Sequence changes in a minibinder against a Bacillota transcription regulator

Target, a transcription regulator from Bacillota: MGMEYFGDKLRALRMEKKLTQNDLAARLGIVGASVSSYEKNKQYPSVEVLIQLCQTFDVSADYLLGLSDDKNFNTSTLTEEQLQIVLRLINEFEQSNVLKER

Starting binder: NKAVQVSYDELAELFEDEDDEDLEFQRKMAERISKVKIKSDEEAKEEILKIFNQVNPGPATRRQMIFALRLLVEVFKKLEEANQ

Computed backbone of the complex, before any changes:
């Protein structure tokens, strides 16, 4: 795809604010290994962590999820409950893809 | 708890131009979704996922995932309108 992966965007945002992975983890209430895993594209964060990342970096979920170049797709008008449903669907696709590749 | 049904024509507004593989997938998704009555945001997700797996048994591509998410948001909008 012509877009950066979630982890690449997260790493760029973290480095722009001059935070270490452990600094970011402390702000999010998680361990540094989890931030490393997100940045290596090994897993997506939970909805709660995604929202905290949006708040910490003042960016939209659309930007972090690589959805911002679609003019007809915009999560900013979604309720928190609707956004949770969107993320669950994304995770189900990713989990299904892992199983189908094996 | 008003059930909604989004018409094929409404969903067809989401179709991408010119890519025959994506258009066939998009048409099959829209056709099947347009025949389902949906009562809630969670049910919208469940129906879209079910139909996605029927139309595309292999791994989901990013373009297919984005289209499915766009369908979901359209159903969210319809549900919100019905509940006003």
């Amino acid at each position: 795809m012509g877009m950066e992966y979630f982890g690449d965007k997260l790493r760029a945002l973290r480095m722009e604010k001059k935070l270490t992975q452990n600094d970011l983890a402390a702000r999010l209430g998680i361990v540094g290994a989890s931030v490393s895993s997100y940045e290596k594209n090994k897993q997506y964060p939970s909805v709660e962590v995604l929202i905290q990342l949006c708040q910490t970096f003042d960016v939209s979920a659309d930007y972090l999820l690589g959805l911002s170049d679609d003019k007809n797709f915009n999560t900013s008008t979604l309720t928190e409950e609707q956004l949770q449903i969107v993320l669950r669907l994304i995770n189900e696709f990713e989990q299904s893809n892992v199983l189908k590749e094996r | 708890n008003k059930a909604v049904q989004v018409s094929y024509d409404e969903l067809a507004e989401l179709f991408e131009d010119e890519d025959d593989e994506d258009l066939e997938f998009q048409r099959k998704m829209a056709e099947r979704i347009s025949k389902v009555k949906i009562k809630s945001d969670e049910e919208a997700k469940e129906e879209i996922l079910k139909i996605f797996n029927q139309v595309n048994p292999g791994p989901a591509t990013r373009r297919q995932m984005i289209f499915a998410l766009r369908l979901l948001v359209e159903v969210f909008k319809k549900l919100e309108e019905a509940n006003q």

All structures and mutation effects described here come from computational prediction rather than measurement.

1. The first variant combines G58P and L69T. The binder's loop residue G58 makes a backbone hydrogen bond to target K100, while L69, in helix 4, packs against target F73, L89 and I90. Affinity is expected to stay about the same, and the starting design remains the running best. The binder shifts, placing P58 against target K100 and T69 against target L67, contacts that may offset those lost.

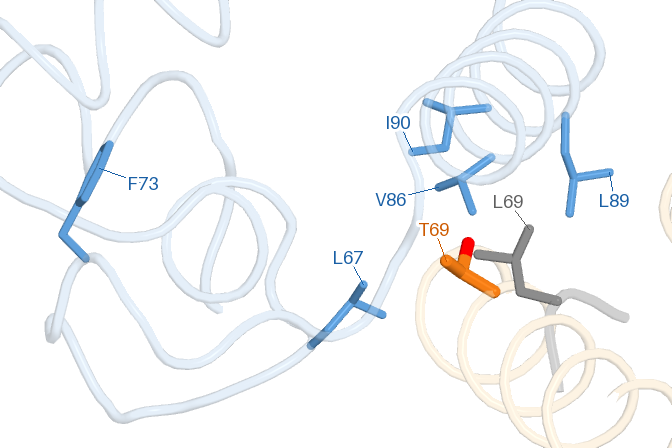
L69T beside target L67, F73, L89 and I90, with the old side chain gray, the new one orange and target residues blue. Here and below, any dashes link polar atoms that lie close in one sampled model; the text counts only contacts that most of the models share.

2. K45R changes a helix 3 lysine that packs on target I85 and L89 and pairs with target E92; R70G removes a helix 4 contact with target F73. Little change in affinity is expected, and neither is kept. Arginine preserves the packing and salt bridge, though near the like charge of target R88. G70 only grazes the target, suggesting that the side chain here is dispensable.

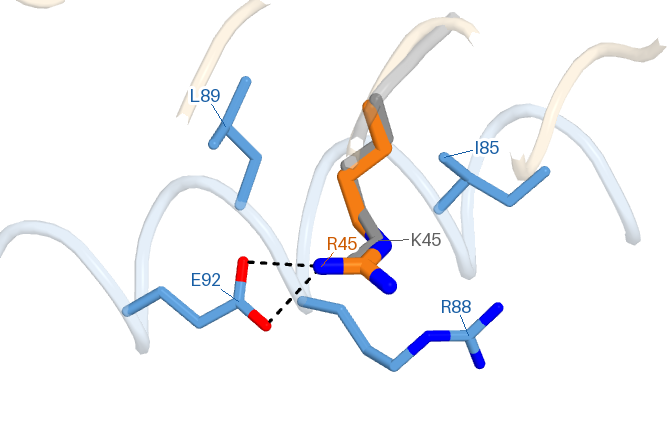
K45R with target I85, R88, L89 and E92.

3. Next come N56Q, at a loop residue that brushes target K100, and M65K, at a helix 4 residue resting on target F93. The pair is expected to enhance affinity and becomes the running best. Q56 gains a backbone hydrogen bond to target K100, and K65 still meets target F93. Nearby, binder N53 bonds to target S96 and binder P59 reaches target E101, so a better-seated loop may explain the gain.

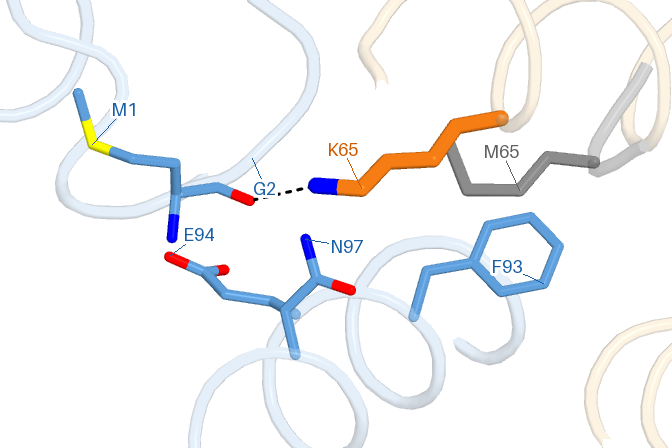
M65K with target F93, E94 and N97.

4. D41N and E42G remove two acids from helix 3: D41 hydrogen-bonds to target Q82, and E42 forms a salt bridge with target R88. The variant is expected to reduce affinity and is set aside. N41 bonds to target E81 and Q82, but G42 cannot pair with the arginine. Losing that bridge, and adding a helix-weakening glycine, are plausible causes.

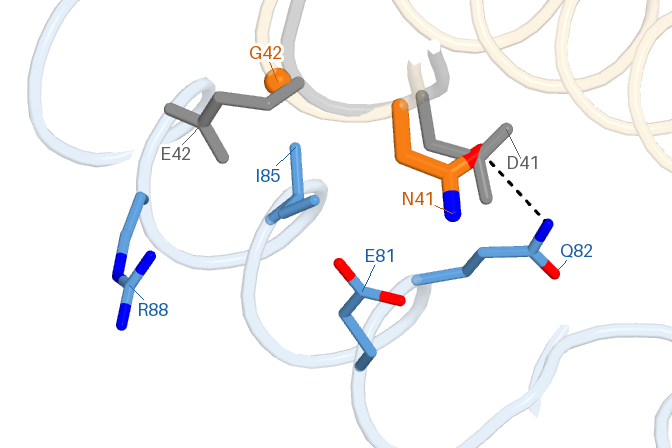
D41N and E42G with target E81, Q82, I85 and R88.

5. This variant carries N53K, A60R, K65Y and R70G. The original residues contact target S96, N97, F93 and L67, respectively. A large reduction in affinity is expected, so the running best stands. Y65 stays on target F93, but the binder moves, K53 and R60 find no stable partner, and the loop loses contacts with target K100. Added positive charge near that lysine may contribute.

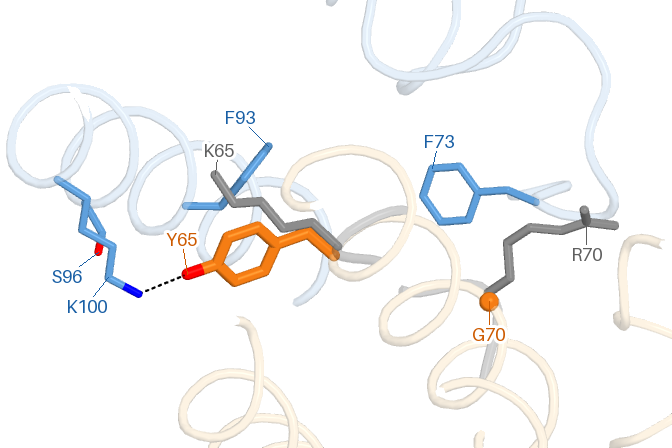
K65Y and R70G in overlaid poses, with target F73, F93, S96 and K100.

6. F52H alters a helix 3 ring lying against target F93, and L72Y a helix 4 leucine touching target V86. Together they are expected to reduce affinity sharply and are discarded. No reliable binding arrangement emerges. Both add polar groups to nonpolar contacts, and tyrosine may also be too large.

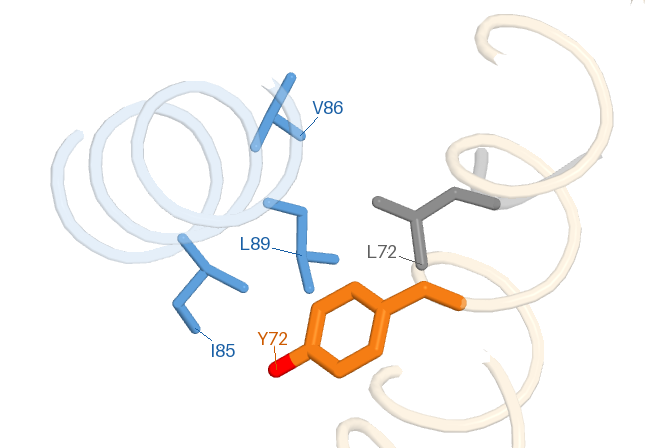
L72Y with target I85, V86 and L89.

7. L72Y now accompanies E42W, replacing the contact with target V86 and the salt bridge to target R88. This pair is also expected to reduce affinity greatly and is dropped. The binder's placement is uncertain. As the shared mutation, L72Y is the natural suspect, although it is never tested alone.

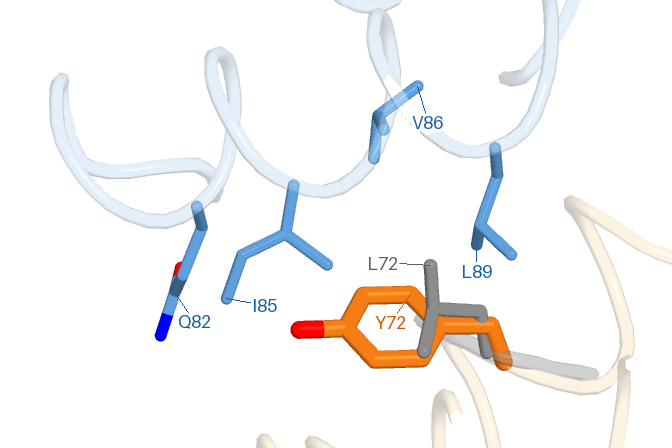
L72Y with target Q82, I85, V86 and L89.

8. K45H and F76H introduce histidines where K45 lies on target I85 and L89 and where F76, in helix 4, covers target L78, Q82, I85 and V86. The expected result is much lower affinity, and neither is retained. H45 meets target R88 and L89, while H76 contacts target E81, Q82 and I85 but leaves L78 and V86. A smaller, polar ring probably covers this hydrophobic patch poorly.

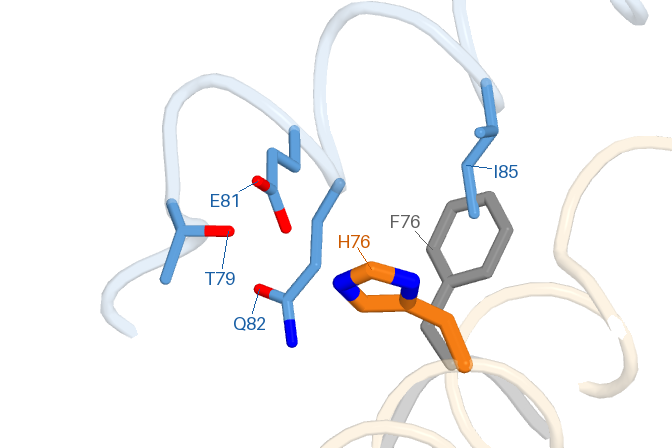
F76H in overlaid poses, with target T79, E81, Q82 and I85.

9. L49I and F52L both lie in helix 3, where L49 spans target L89, E92 and F93, and F52 adjoins target F93. They are expected to reduce affinity, leaving the running best in place. L52 still touches target F93, but I49 reaches only target L89. Side-chain shape therefore seems to matter even when hydrophobic character is conserved.

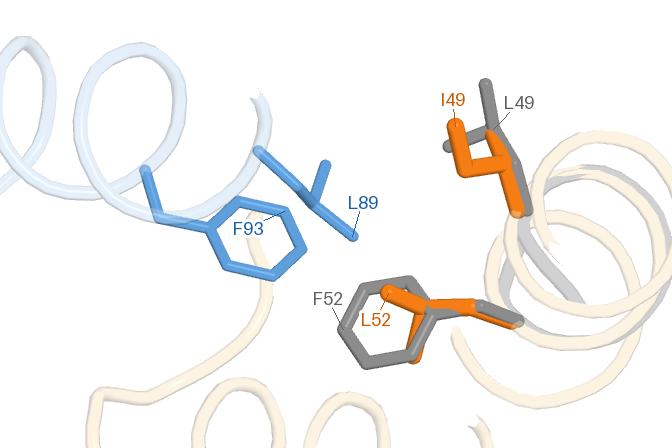
L49I and F52L in overlaid poses, with target L89 and F93.

10. F52W and F76W enlarge the rings that face target F93 and the patch around target I85, respectively. The variant is expected to reduce affinity substantially and goes no further. Its position on the target is unresolved; one or both indoles may exceed the available space.

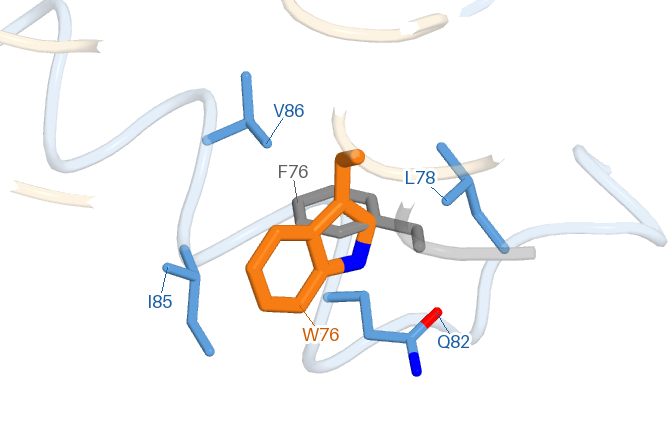
F76W with target L78, Q82, I85 and V86.

11. K45N, I48L, L69D and F76E are made together. K45 and F76 share target I85, I48 skims target L89, and L69 sits among target L67, L89, I90 and F93. A steep reduction in affinity is expected, and the set is rejected. No dependable complex is predicted, plausibly because carboxylates are costly to bury against hydrocarbon.

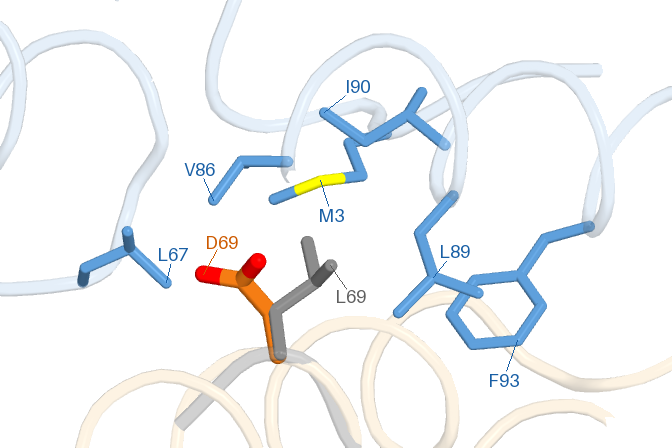
L69D placed on the earlier pose, with target L67, L89, I90 and F93.

12. K45M, G58L, L69N and F76P revisit three of those positions, plus the glycine whose backbone bonds to target K100. These too are expected to reduce affinity markedly and are not adopted. The binder has no well-defined placement. Asparagine brings polarity to a nonpolar site, and proline probably disrupts helix 4 as well as removing the ring.

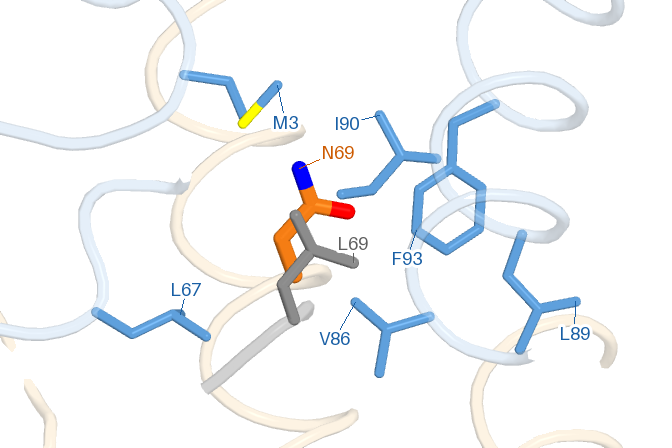
L69N with target L67, L89, I90 and F93.

13. P59H changes the loop proline against target K100 and E101, and I66L the helix 4 residue against target M3 and Y5. Reduced affinity is expected, so the running best holds. H59 only brushes target N97 and E101, and L66 makes glancing contacts around target G66 and L67. Looser packing at either site could be responsible.

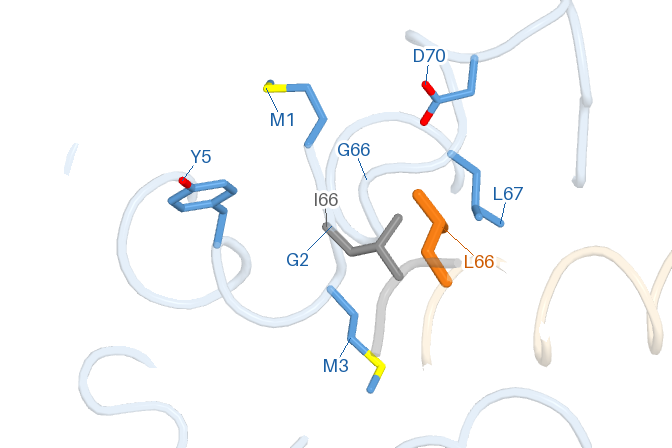
I66L with target M3, Y5, G66 and L67.

14. N53E replaces the hydrogen-bond partner of target S96, and F76N the ring over target L78, Q82, I85 and V86. The combination is expected to reduce affinity severely and is left behind. The prediction yields no trustworthy arrangement, perhaps because a small amide cannot cover the patch that phenylalanine does.

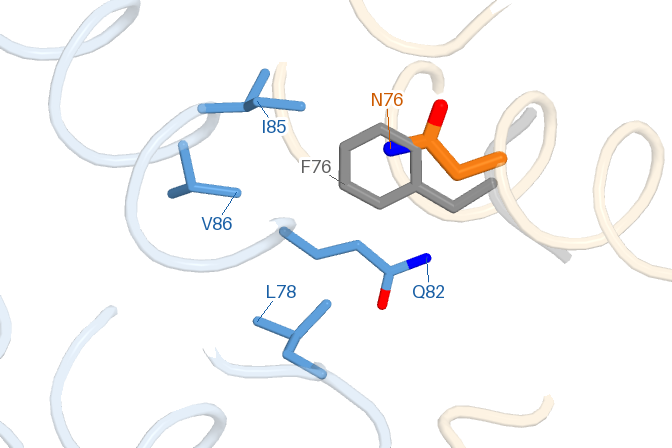
F76N placed on the earlier pose, with target L78, Q82, I85 and V86.

15. L49A shortens the leucine spanning target L89, E92 and F93, while L72I reshapes the one on target V86. Affinity is expected to fall considerably, and both leucines stay. The binder shifts: A49 has no consistent contact, I72 meets target L89, and the loop loses contacts with target K100. The leucines may help position the whole interface.

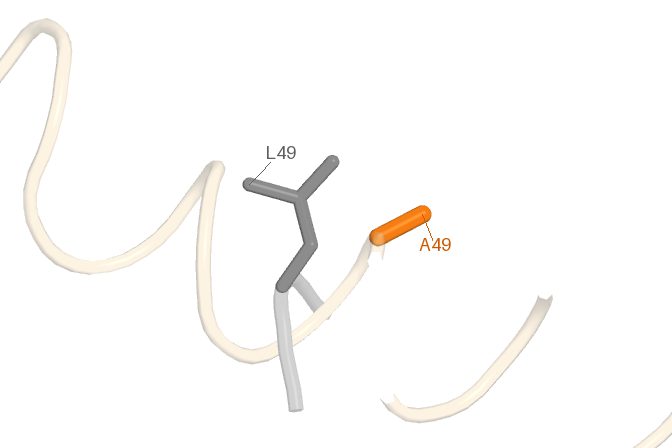
L49A, with the earlier binder overlaid on the new pose.

16. D41E lengthens the acid bonded to target Q82, and K65M restores methionine against target F93. No appreciable change in affinity is expected, and the running best is unchanged. Both contacts persist. This hints that the gain in variant 3 owes more to Q56 than to K65, though D41E clouds the comparison.

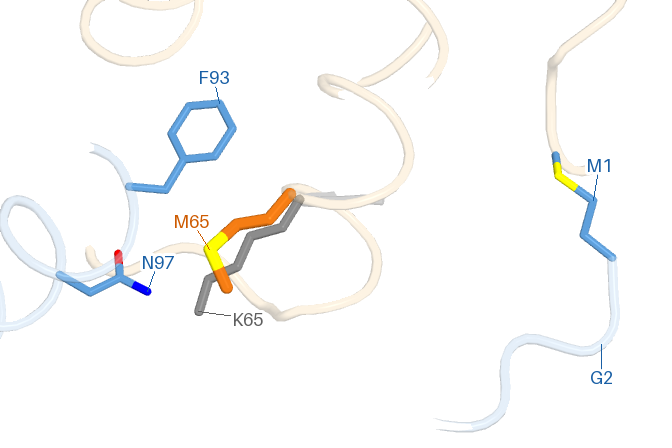
K65M with target F93 and N97.

17. G58E, P59K, R62F and K65Q span the loop and early helix 4. G58 and P59 contact target K100, P59 also touches target E101, R62 meets target E4, Y5 and D8, and K65 rests on target F93. The variant is expected to enhance affinity and becomes the running best. E58 and Q65 preserve their predecessors' contacts. K59 forms a salt bridge with target E101, while F62 gives up a bridge to target D8 and packs on target M3, E4 and Y5. The new charge pair and aromatic packing may both help, but neither is isolated.

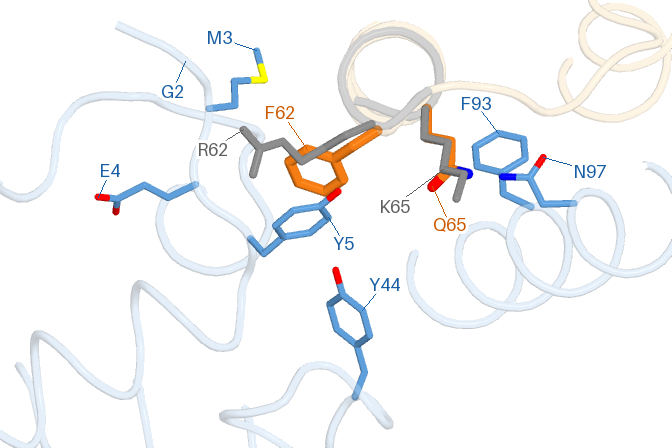
R62F and K65Q with target M3, E4, Y5 and F93.

18. F52A removes the ring beside target F93, and A60G alters the residue whose backbone bonds to target N97. They are expected to reduce affinity and are not carried forward. A52 still touches target F93, but G60 loses steady contact, and binder N53 and Q56 lose their bonds to target K100. Less buried surface and a more flexible loop are likely explanations.

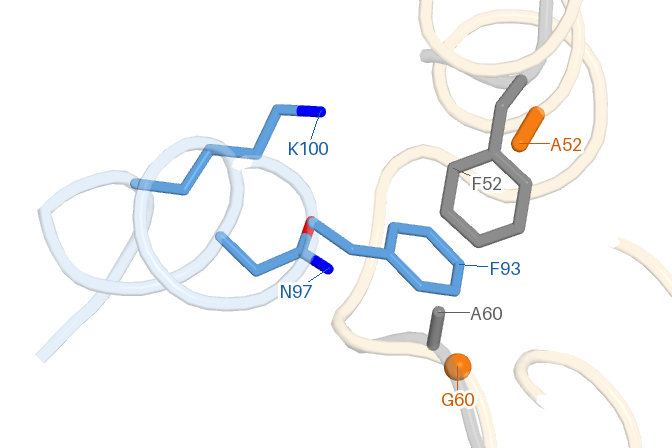
F52A and A60G with target F93, N97 and K100.

The best design overall is variant 17, which differs from the start by N56Q, G58E, P59K, R62F and M65Q. It has a confidently predicted interface and is expected to enhance affinity greatly over the starting binder.

Final binder: NKAVQVSYDELAELFEDEDDEDLEFQRKMAERISKVKIKSDEEAKEEILKIFNQVQPEKATFRQQIFALRLLVEVFKKLEEANQ

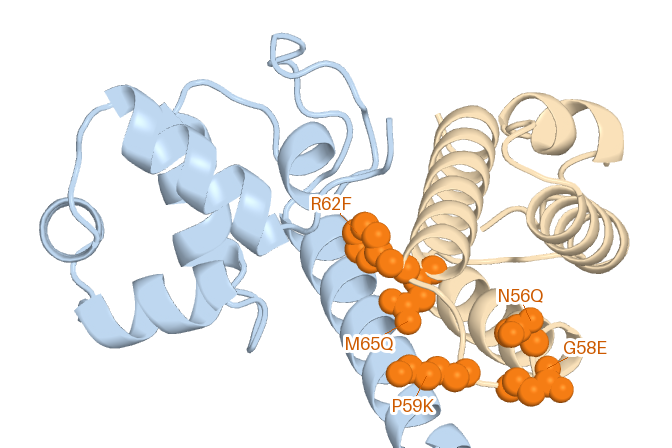
The final complex, with the target pale blue, the binder pale orange and changed side chains as orange spheres.

The predictions favor a closely fitted hydrophobic core against the target helix bearing I85, V86, L89 and F93: leucines at binder positions 49, 69 and 72, and phenylalanines at 52 and 76. Threonine is tolerated at 69 in one combination, and 65 accepts methionine, lysine or glutamine. Around the core, they favor acids at binder 41 and 42 facing target Q82 and R88, a loop whose backbone bonds to target N97 and K100, lysine at 59 facing target E101, and phenylalanine at 62 against target M3 and Y5. They disfavor charged, polar, oversized or truncated replacements in the core, and proline within helix 4. Because every variant combines mutations, these preferences are inferences for any single position.